Mutating a minibinder against a DarT domain-containing protein

The target, a DarT domain-containing protein from Actinomycetes: MSGTECIHGFENQLCDSCFPKAAPVKPVTRAASTSRAKRVPGAPRASSSKMPALADQRVYHVTHISNLENILLTGQLVAAAQIESPILDVSSPLTREMRGTASLSTGETVDRYVPFSLVPESNTWRELRDGAGEPRWSDAARAASSSDFVFLVTTIRALGTDAVLADGDAAAGETIFATDEGAMTRMLGNLRADELTEDAEVLIHGSFAFDEVQLVGVASDKARDRVKELLDAASFVTKVAVYPPWFIQ

The starting minibinder, 65 residues long: MKLIFKYAVRDRVQQLKDQGGVEPDEETVDQVMEVVVEHAELLKGVEPSDEEYEEVREFVKEELQ

In silico complex, binder last:
Amino acid sequence: MSGTECIHGFENQLCDSCFPKAAPVKPVTRAASTSRAKRVPGAPRASSSKMPALADQRVYHVTHISNLENILLTGQLVAAAQIESPILDVSSPLTREMRGTASLSTGETVDRYVPFSLVPESNTWRELRDGAGEPRWSDAARAASSSDFVFLVTTIRALGTDAVLADGDAAAGETIFATDEGAMTRMLGNLRADELTEDAEVLIHGSFAFDEVQLVGVASDKARDRVKELLDAASFVTKVAVYPPWFIQ
Amino acid sequence: MKLIFKYAVRDRVQQLKDQGGVEPDEETVDQVMEVVVEHAELLKGVEPSDEEYEEVREFVKEELQ
Repeated sequence: MSGTECIHGFENQLCDSCFPKAAPVKPVTRAASTSRAKRVPGAPRASSSKMPALADQRVYHVTHISNLENILLTGQLVAAAQIESPILDVSSPLTREMRGTASLSTGETVDRYVPFSLVPESNTWRELRDGAGEPRWSDAARAASSSDFVFLVTTIRALGTDAVLADGDAAAGETIFATDEGAMTRMLGNLRADELTEDAEVLIHGSFAFDEVQLVGVASDKARDRVKELLDAASFVTKVAVYPPWFIQ
Repeated sequence: MKLIFKYAVRDRVQQLKDQGGVEPDEETVDQVMEVVVEHAELLKGVEPSDEEYEEVREFVKEELQ
């Protein structure tokens, strides 16, 4: 059958992303788990607890591959305020001014923090991927191909207890910040329930060690080869995965 | 089968081919499966059901051919 394929490369109704189907929920047995406690009838609803706990929440930092070489040389992802001359800066002068003057509830300006998103396809990433037409972007952003960006993937656990959750653009005046585990857990739950995770930021002061990055996500096998070359040159063994759907409109 | 597994399988098999060829034996299939499952977890926290795991495993065998 050579019917219409969806944008994910599957035939109609075979794409789990386009045509999700209810699958029987069964215990994972591929590792031959033998110590699993038996569950009684009426056990807590697994589907209602599928969302990860705060510490296990994945967070994403997107940067142009040209910036990755300096990150690897220093072993650090550093806040914008510490960078005098990035190789490629996607932020417009307006964005830099706003993030250099707006403060978190901690009292420090936004540009002193390394920002992460709660989802790979944040609203900010979609703007950049789709042509960077908004005033927040530089001319370099508009000239860049989305396939030349990489996703640095980690978790809130790796960011540590000083991570700050913002319920939107950290430079916006209406944004609320959560700085303790309880407040962050409640805010994350509310963002998920209201489907507002795409504007949220997670911020860590100053710098973030690259060896705490768990995976680099890339658009293509060419990008994977290039990133592996850069990682090898800097003696990192970080995993690299190709996932084109993050990079196409 | 979720796209995250499909892309991971295709990329890993391509890497093996670029390294001088593939041996479609059970050990190679198992090694590909380990990478694929790990990558899906790291990318998006996705874990295959038992049924999907076997579907992905058969896809690995097909791609190694």

Two binder helices meet the site. On the first, Ile4 and Tyr7 rest against target Tyr243, while Asp11 and Gln15 reach target Arg224 and Lys228. On the second, Glu38 and Glu41 pair with target Lys239 and Arg58, and Leu42 and Leu43 cover a largely nonpolar patch around target Leu215, Ala241 and Trp246.

All structures and outcomes here are computed, and none has been checked by experiment. Each design mutates the running best, initially the starting binder, and is compared with it.

Design 1. Q: Would mutating glutamate 47 to serine give a stronger or a weaker candidate? A: Weaker, the prediction says. Neither side chain makes a lasting contact with the target from this binder loop. The binder shifts on the site, but the contacts do not explain the loss.

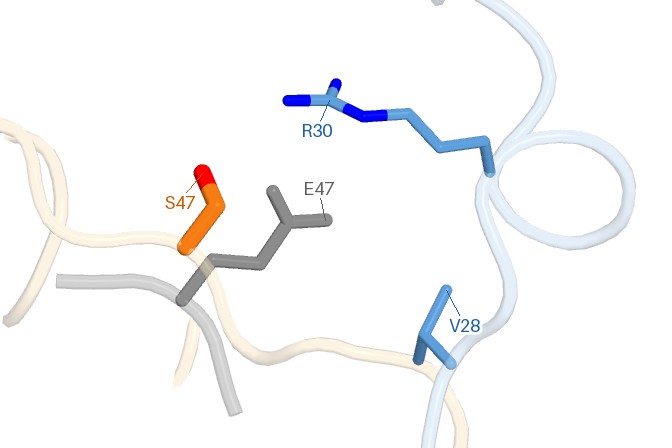
Glutamate 47 to serine near target Val28 and Arg30, with the old side chain gray, the new one orange and target residues blue. The close-ups each come from a single predicted structure, whose polar contacts are dashed; a bond that most other predictions lack is treated as absent in the text.

Design 2. Q: How do glutamate 38 to asparagine, glutamate 41 to glycine and leucine 42 to methionine affect complex formation? A: It is predicted to be strongly disfavoured, with no reliable placement of the binder. The glutamates made salt bridges to target Lys239 and Arg58, and the leucine nestled against target Gln214, Leu215 and Lys239. Removing two charges while putting flexible glycine in a helix may be too much, though no single mutation can be blamed.

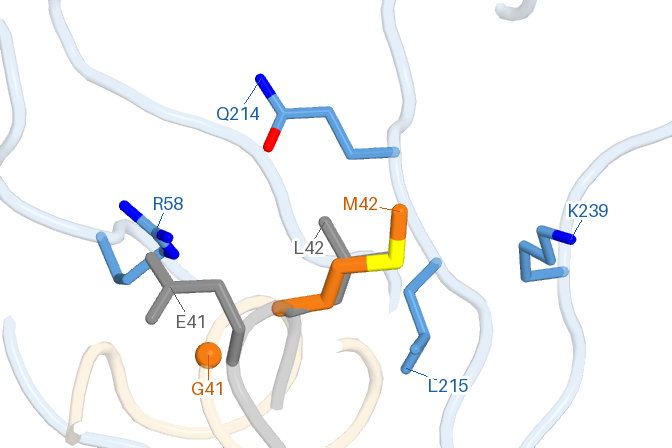
Leucine 42 to methionine and glutamate 41 to glycine, with target Arg58, Gln214, Leu215 and Lys239.

Design 3. Q: With leucine 43 to methionine, would you call the result a stronger or weaker binder? A: Stronger, as modelled, and it becomes the running best. Both residues sit in the second helix against target Leu215, Ala241, Tyr243 and Trp246, with a backbone hydrogen bond to target Tyr60. The longer, more flexible methionine may fit this nonpolar patch better. As the binder shifts, its Asp11 gains a hydrogen bond to the backbone of target Val242, though it also nears the like-charged target Asp221.

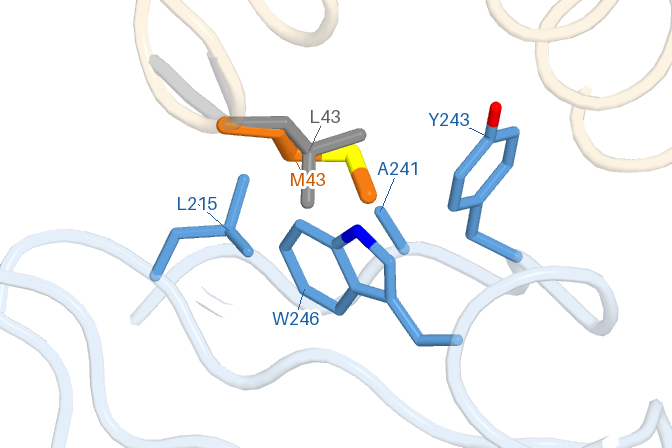
Leucine 43 to methionine, with target Leu215, Ala241, Tyr243 and Trp246.

Design 4. Q: Does methionine 43 to glutamine leave binding intact? A: No, predicted binding is severely impaired, and the binder finds no convincing position. Glutamine is about as long as methionine, but its amide needs hydrogen-bond partners. Burying it beside target Leu215 and Trp246 probably costs water contacts that the patch cannot replace.

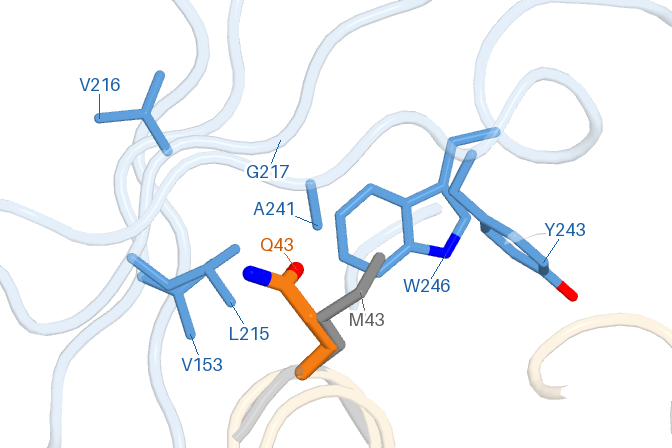
Methionine 43 to glutamine, with target Leu215, Ala241, Tyr243 and Trp246.

Design 5. Q: Should the combination of glycine 45 to glutamate, glutamate 47 to methionine and serine 49 to tyrosine be avoided? A: Yes, predicted binding drops sharply. In this binder loop, Gly45 only grazed target Arg58, whereas Glu45 forms a salt bridge with it and touches target Pro52. Positions 47 and 49 still make no lasting contact. The added contacts do not explain the drop; perhaps the loop needs a backbone shape that glycine allows.

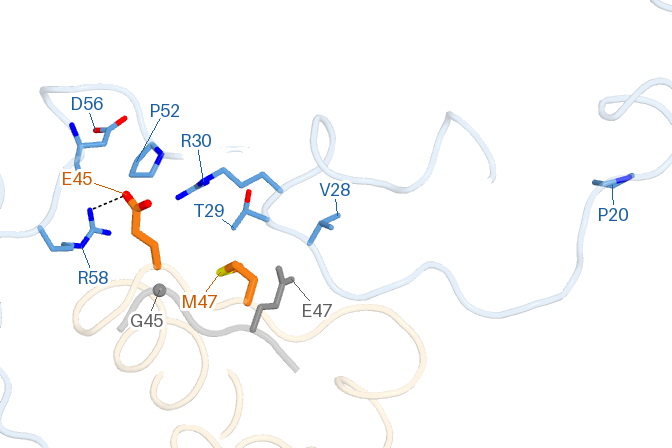
Glutamate 47 to methionine and glycine 45 to glutamate, with target residues including Arg30, Pro52 and Arg58.

Design 6. Q: Suppose we change glutamate 38 to alanine. Is that an upgrade? A: No, a predicted downgrade. Glutamate lay along target Lys239 and paired with its charge, and alanine does neither. Binder Asp11 also loses its hydrogen bond to target Val242 as the complex shifts. An acid at 38 seems to help hold the binder in place.

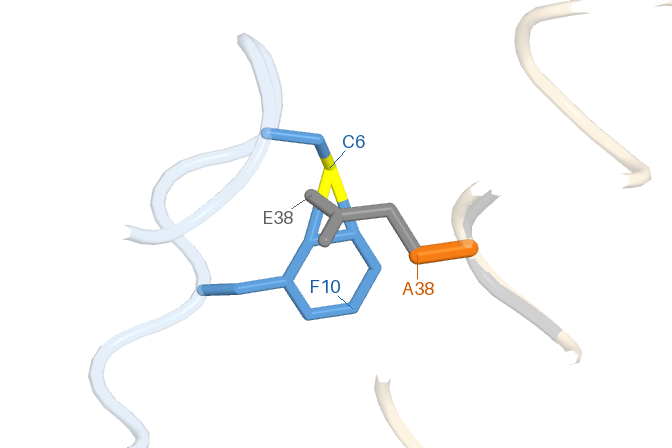
Glutamate 38 to alanine, with target Cys6 and Phe10.

Design 7. Q: Would leucine 3 to proline, glutamate 38 to aspartate and glutamate 41 to phenylalanine make a stronger or a weaker candidate? A: Neither; it is predicted to be equivalent, so the running best stays. Position 3, early in the first helix, only brushes the target either way. Asp38 keeps the salt bridge to target Lys239, and Phe41 keeps the backbone hydrogen bond to target Arg58 while leaning against it. These mutations may each be mild, or they may cancel.

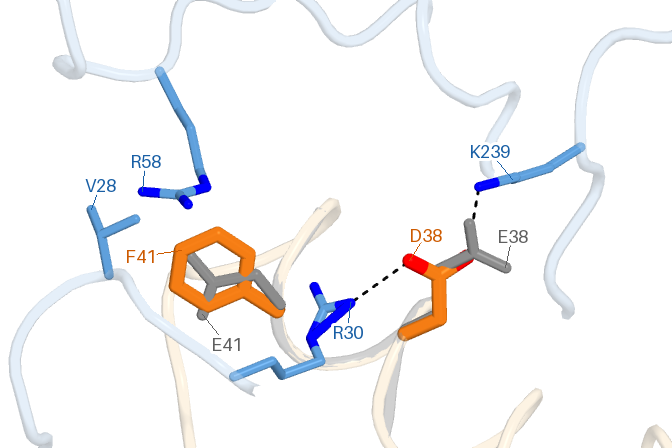
Glutamate 41 to phenylalanine and glutamate 38 to aspartate, with target residues including Arg58 and Lys239.

Design 8. Q: What do glutamate 38 to aspartate, glutamate 41 to phenylalanine and lysine 44 to leucine do to complex formation? A: It is predicted to be favoured, and all three join Met43 in the running best. Asp38 still pairs with target Lys239, while Phe41 gives up the backbone hydrogen bond and hardly meets target Arg58. Lys44 touched target Trp246; Leu44 touches both Trp246 and Tyr243. A nonpolar side chain plausibly suits those rings, but design 7 also differs at position 3, so the comparison does not isolate Leu44.

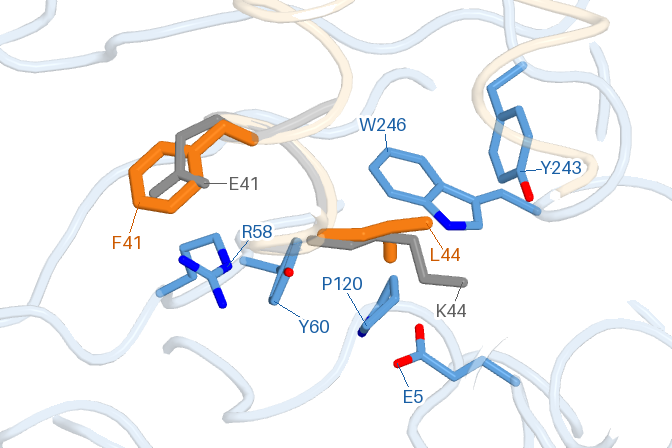
Lysine 44 to leucine and glutamate 41 to phenylalanine, with target residues including Arg58, Tyr243 and Trp246.

Design 9. Q: Would histidine 39 to isoleucine give a stronger or weaker binder? A: Weaker, by prediction. From the second helix, histidine reaches target Leu215 and Ala241, but isoleucine reaches only Ala241. The binder shifts, and its Gln15 loses contact with target Arg224. The shape of the flat ring may matter more here than added hydrophobicity.

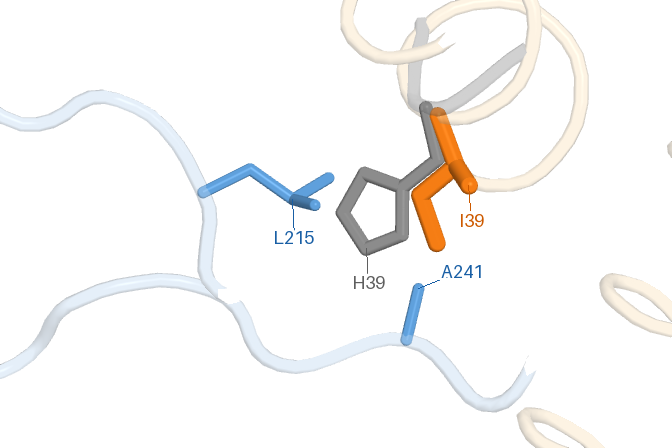
Histidine 39 to isoleucine, with target Leu215 and Ala241.

Design 10. Q: Do aspartate 11 to valine, glutamine 14 to arginine and leucine 42 to tyrosine leave binding intact? A: No, predicted binding suffers badly, and no dependable complex emerges. Valine cannot reproduce the salt bridge from Asp11 to target Arg224, and tyrosine may be too bulky for the space beside target Leu215. Gln14 only skimmed target Asp221. The three effects cannot be separated.

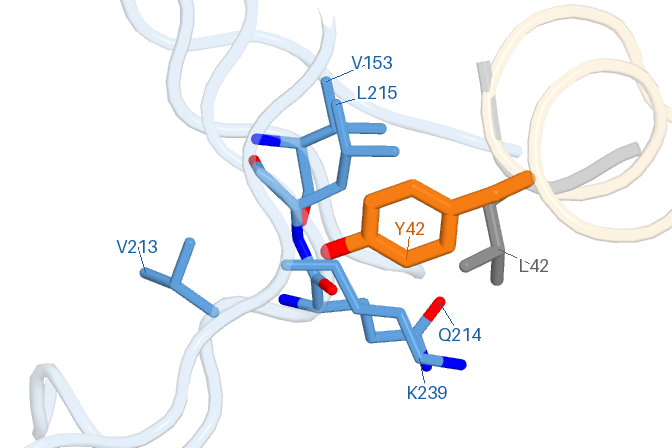
Leucine 42 to tyrosine, with target Val153, Gln214, Leu215 and Lys239.

Design 11. Q: Should aspartate 11 to asparagine be avoided? A: Yes, modelled binding falls steeply. Asparagine has nearly the same shape and still touches target Val242, but the hydrogen bond to that backbone and the salt bridge to target Arg224 both vanish. Binder Gln15 also loses its hydrogen bond to target Lys228. The carboxylate appears to be worth far more than any repulsion from target Asp221 costs.

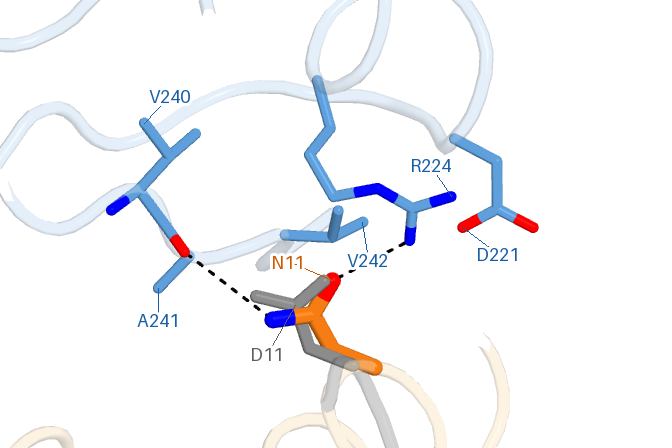
Aspartate 11 to asparagine, with target Asp221, Arg224 and Val242.

Design 12. Q: Suppose we change glutamine 15 to glutamate. Is that an upgrade? A: No, the prediction is more of a wash, and the running best keeps Gln15. Both side chains lie against target Arg224, and the hydrogen bond to target Lys228 becomes a salt bridge. A charge pair must compete with water, which may be why it adds little.

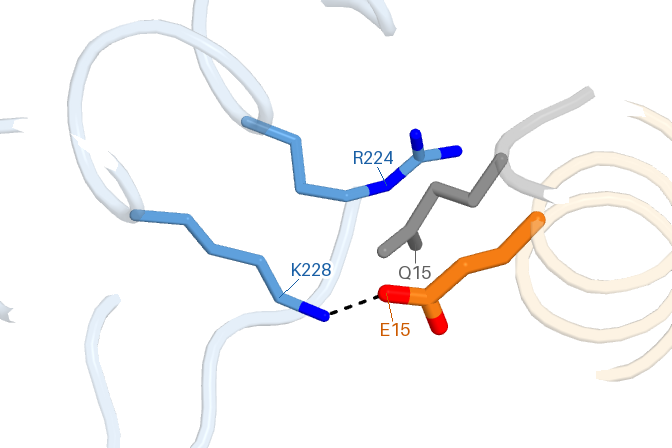
Glutamine 15 to glutamate, with target Arg224 and Lys228.

Design 13. Q: Would isoleucine 4 to leucine, methionine 43 to leucine and glycine 45 to glutamate make a stronger or a weaker candidate? A: Much weaker, the model suggests. Leu4 still meets target Tyr243, Leu43 keeps methionine's partners, and Glu45 again adds contacts with target Arg58 and Pro52. Sharing Glu45 with design 5 makes it a suspect, but it is not tested alone, and giving up Met43 may contribute.

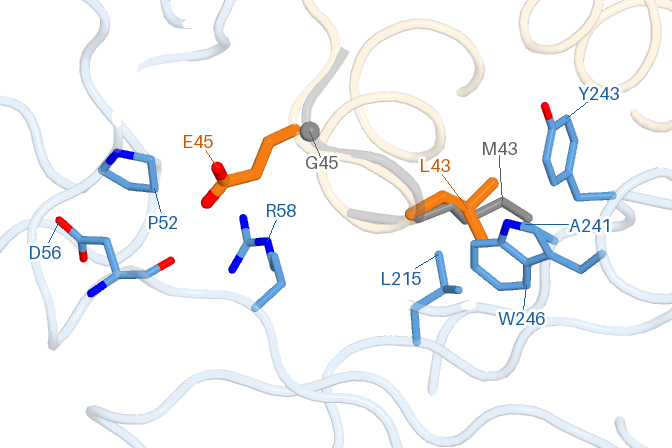
Methionine 43 to leucine and glycine 45 to glutamate, with target residues including Pro52, Arg58, Leu215 and Trp246.

Design 14. Q: How do isoleucine 4 to valine, leucine 42 to isoleucine and methionine 43 to leucine affect complex formation? A: They are predicted to leave it about the same, and are not kept. Val4 and Leu43 retain their predecessors' contacts, while Ile42 trades target Gln214 for Val153 and keeps Leu215 and Lys239. Leu43 is therefore tolerated in this company, which adds to the suspicion of Glu45.

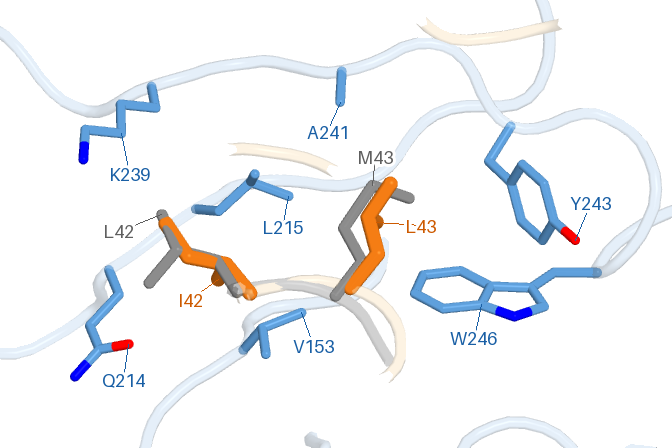
Methionine 43 to leucine and leucine 42 to isoleucine, with target residues including Val153, Leu215, Lys239 and Trp246.

Design 15. Q: With leucine 44 to proline, would you call the result a stronger or weaker binder? A: Far weaker, as computed. The binder docks differently, and position 44 leaves target Tyr243 and Trp246 for Pro52. Proline restricts the backbone and has no amide hydrogen, so it may distort the end of the second helix, right beside Met43.

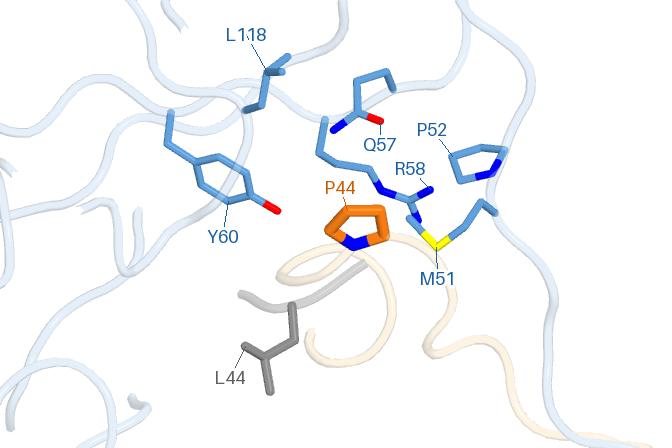
Leucine 44 to proline, with target residues including Pro52, Arg58 and Tyr60.

Design 16. Q: Do aspartate 11 to threonine, glutamine 15 to isoleucine and phenylalanine 41 to tyrosine leave binding intact? A: No, they impair predicted binding. Thr11 and Ile15 still touch target Val242 and Arg224, respectively, but their polar links to Arg224, Val242 and Lys228 are gone. Binder Leu44 also loses target Tyr243. Tyr41 now rests on target Arg58, and binder residues 41 and 42 gain backbone hydrogen bonds to it, which may soften the loss compared with design 11.

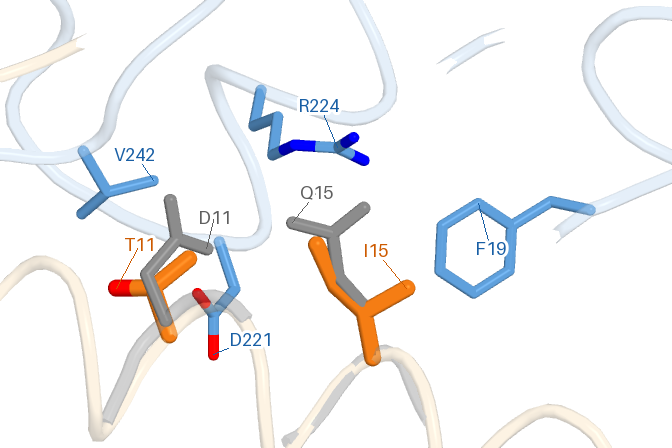
Aspartate 11 to threonine and glutamine 15 to isoleucine, with target Phe19, Asp221, Arg224 and Val242.

The best overall is design 8, which carries Asp38, Phe41, Met43 and Leu44. It is predicted to bind far better than the start, with a confidently modelled interface.

Its sequence: MKLIFKYAVRDRVQQLKDQGGVEPDEETVDQVMEVVVDHAFLMLGVEPSDEEYEEVREFVKEELQ

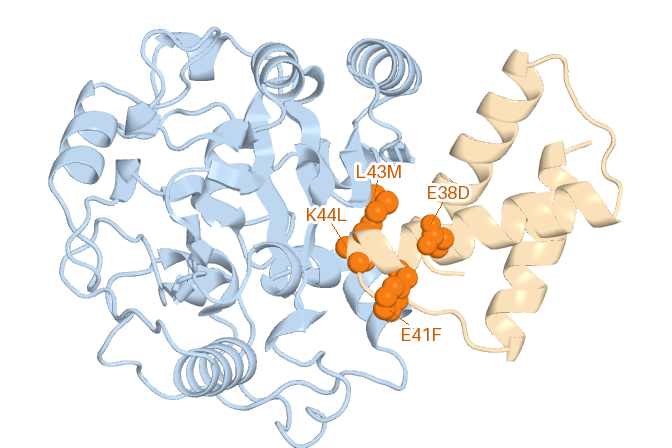
The final complex, with the target pale blue, the binder pale orange and side chains that differ from the start as orange spheres.

What does this target want? The predictions favor nonpolar binder side chains over its Leu215, Ala241, Tyr243 and Trp246: leucine or isoleucine at 42, methionine at 43 (leucine is tolerable in some combinations) and probably leucine at 44, with histidine at 39. Binder Ile4 and Tyr7 add cover on target Tyr243. Around that core they favor aspartate at 11 for target Arg224 and Val242, an acid at 38 for target Lys239, and glutamine or glutamate at 15 for target Lys228. Binder position 41 seems more forgiving.

They argue against neutralizing binder position 11 or 38, a polar amide at 43, isoleucine at 39 and proline at 44. They also favor leaving the binder loop at 45 to 49 alone, since every design that alters it fares worse, even when it gains a salt bridge.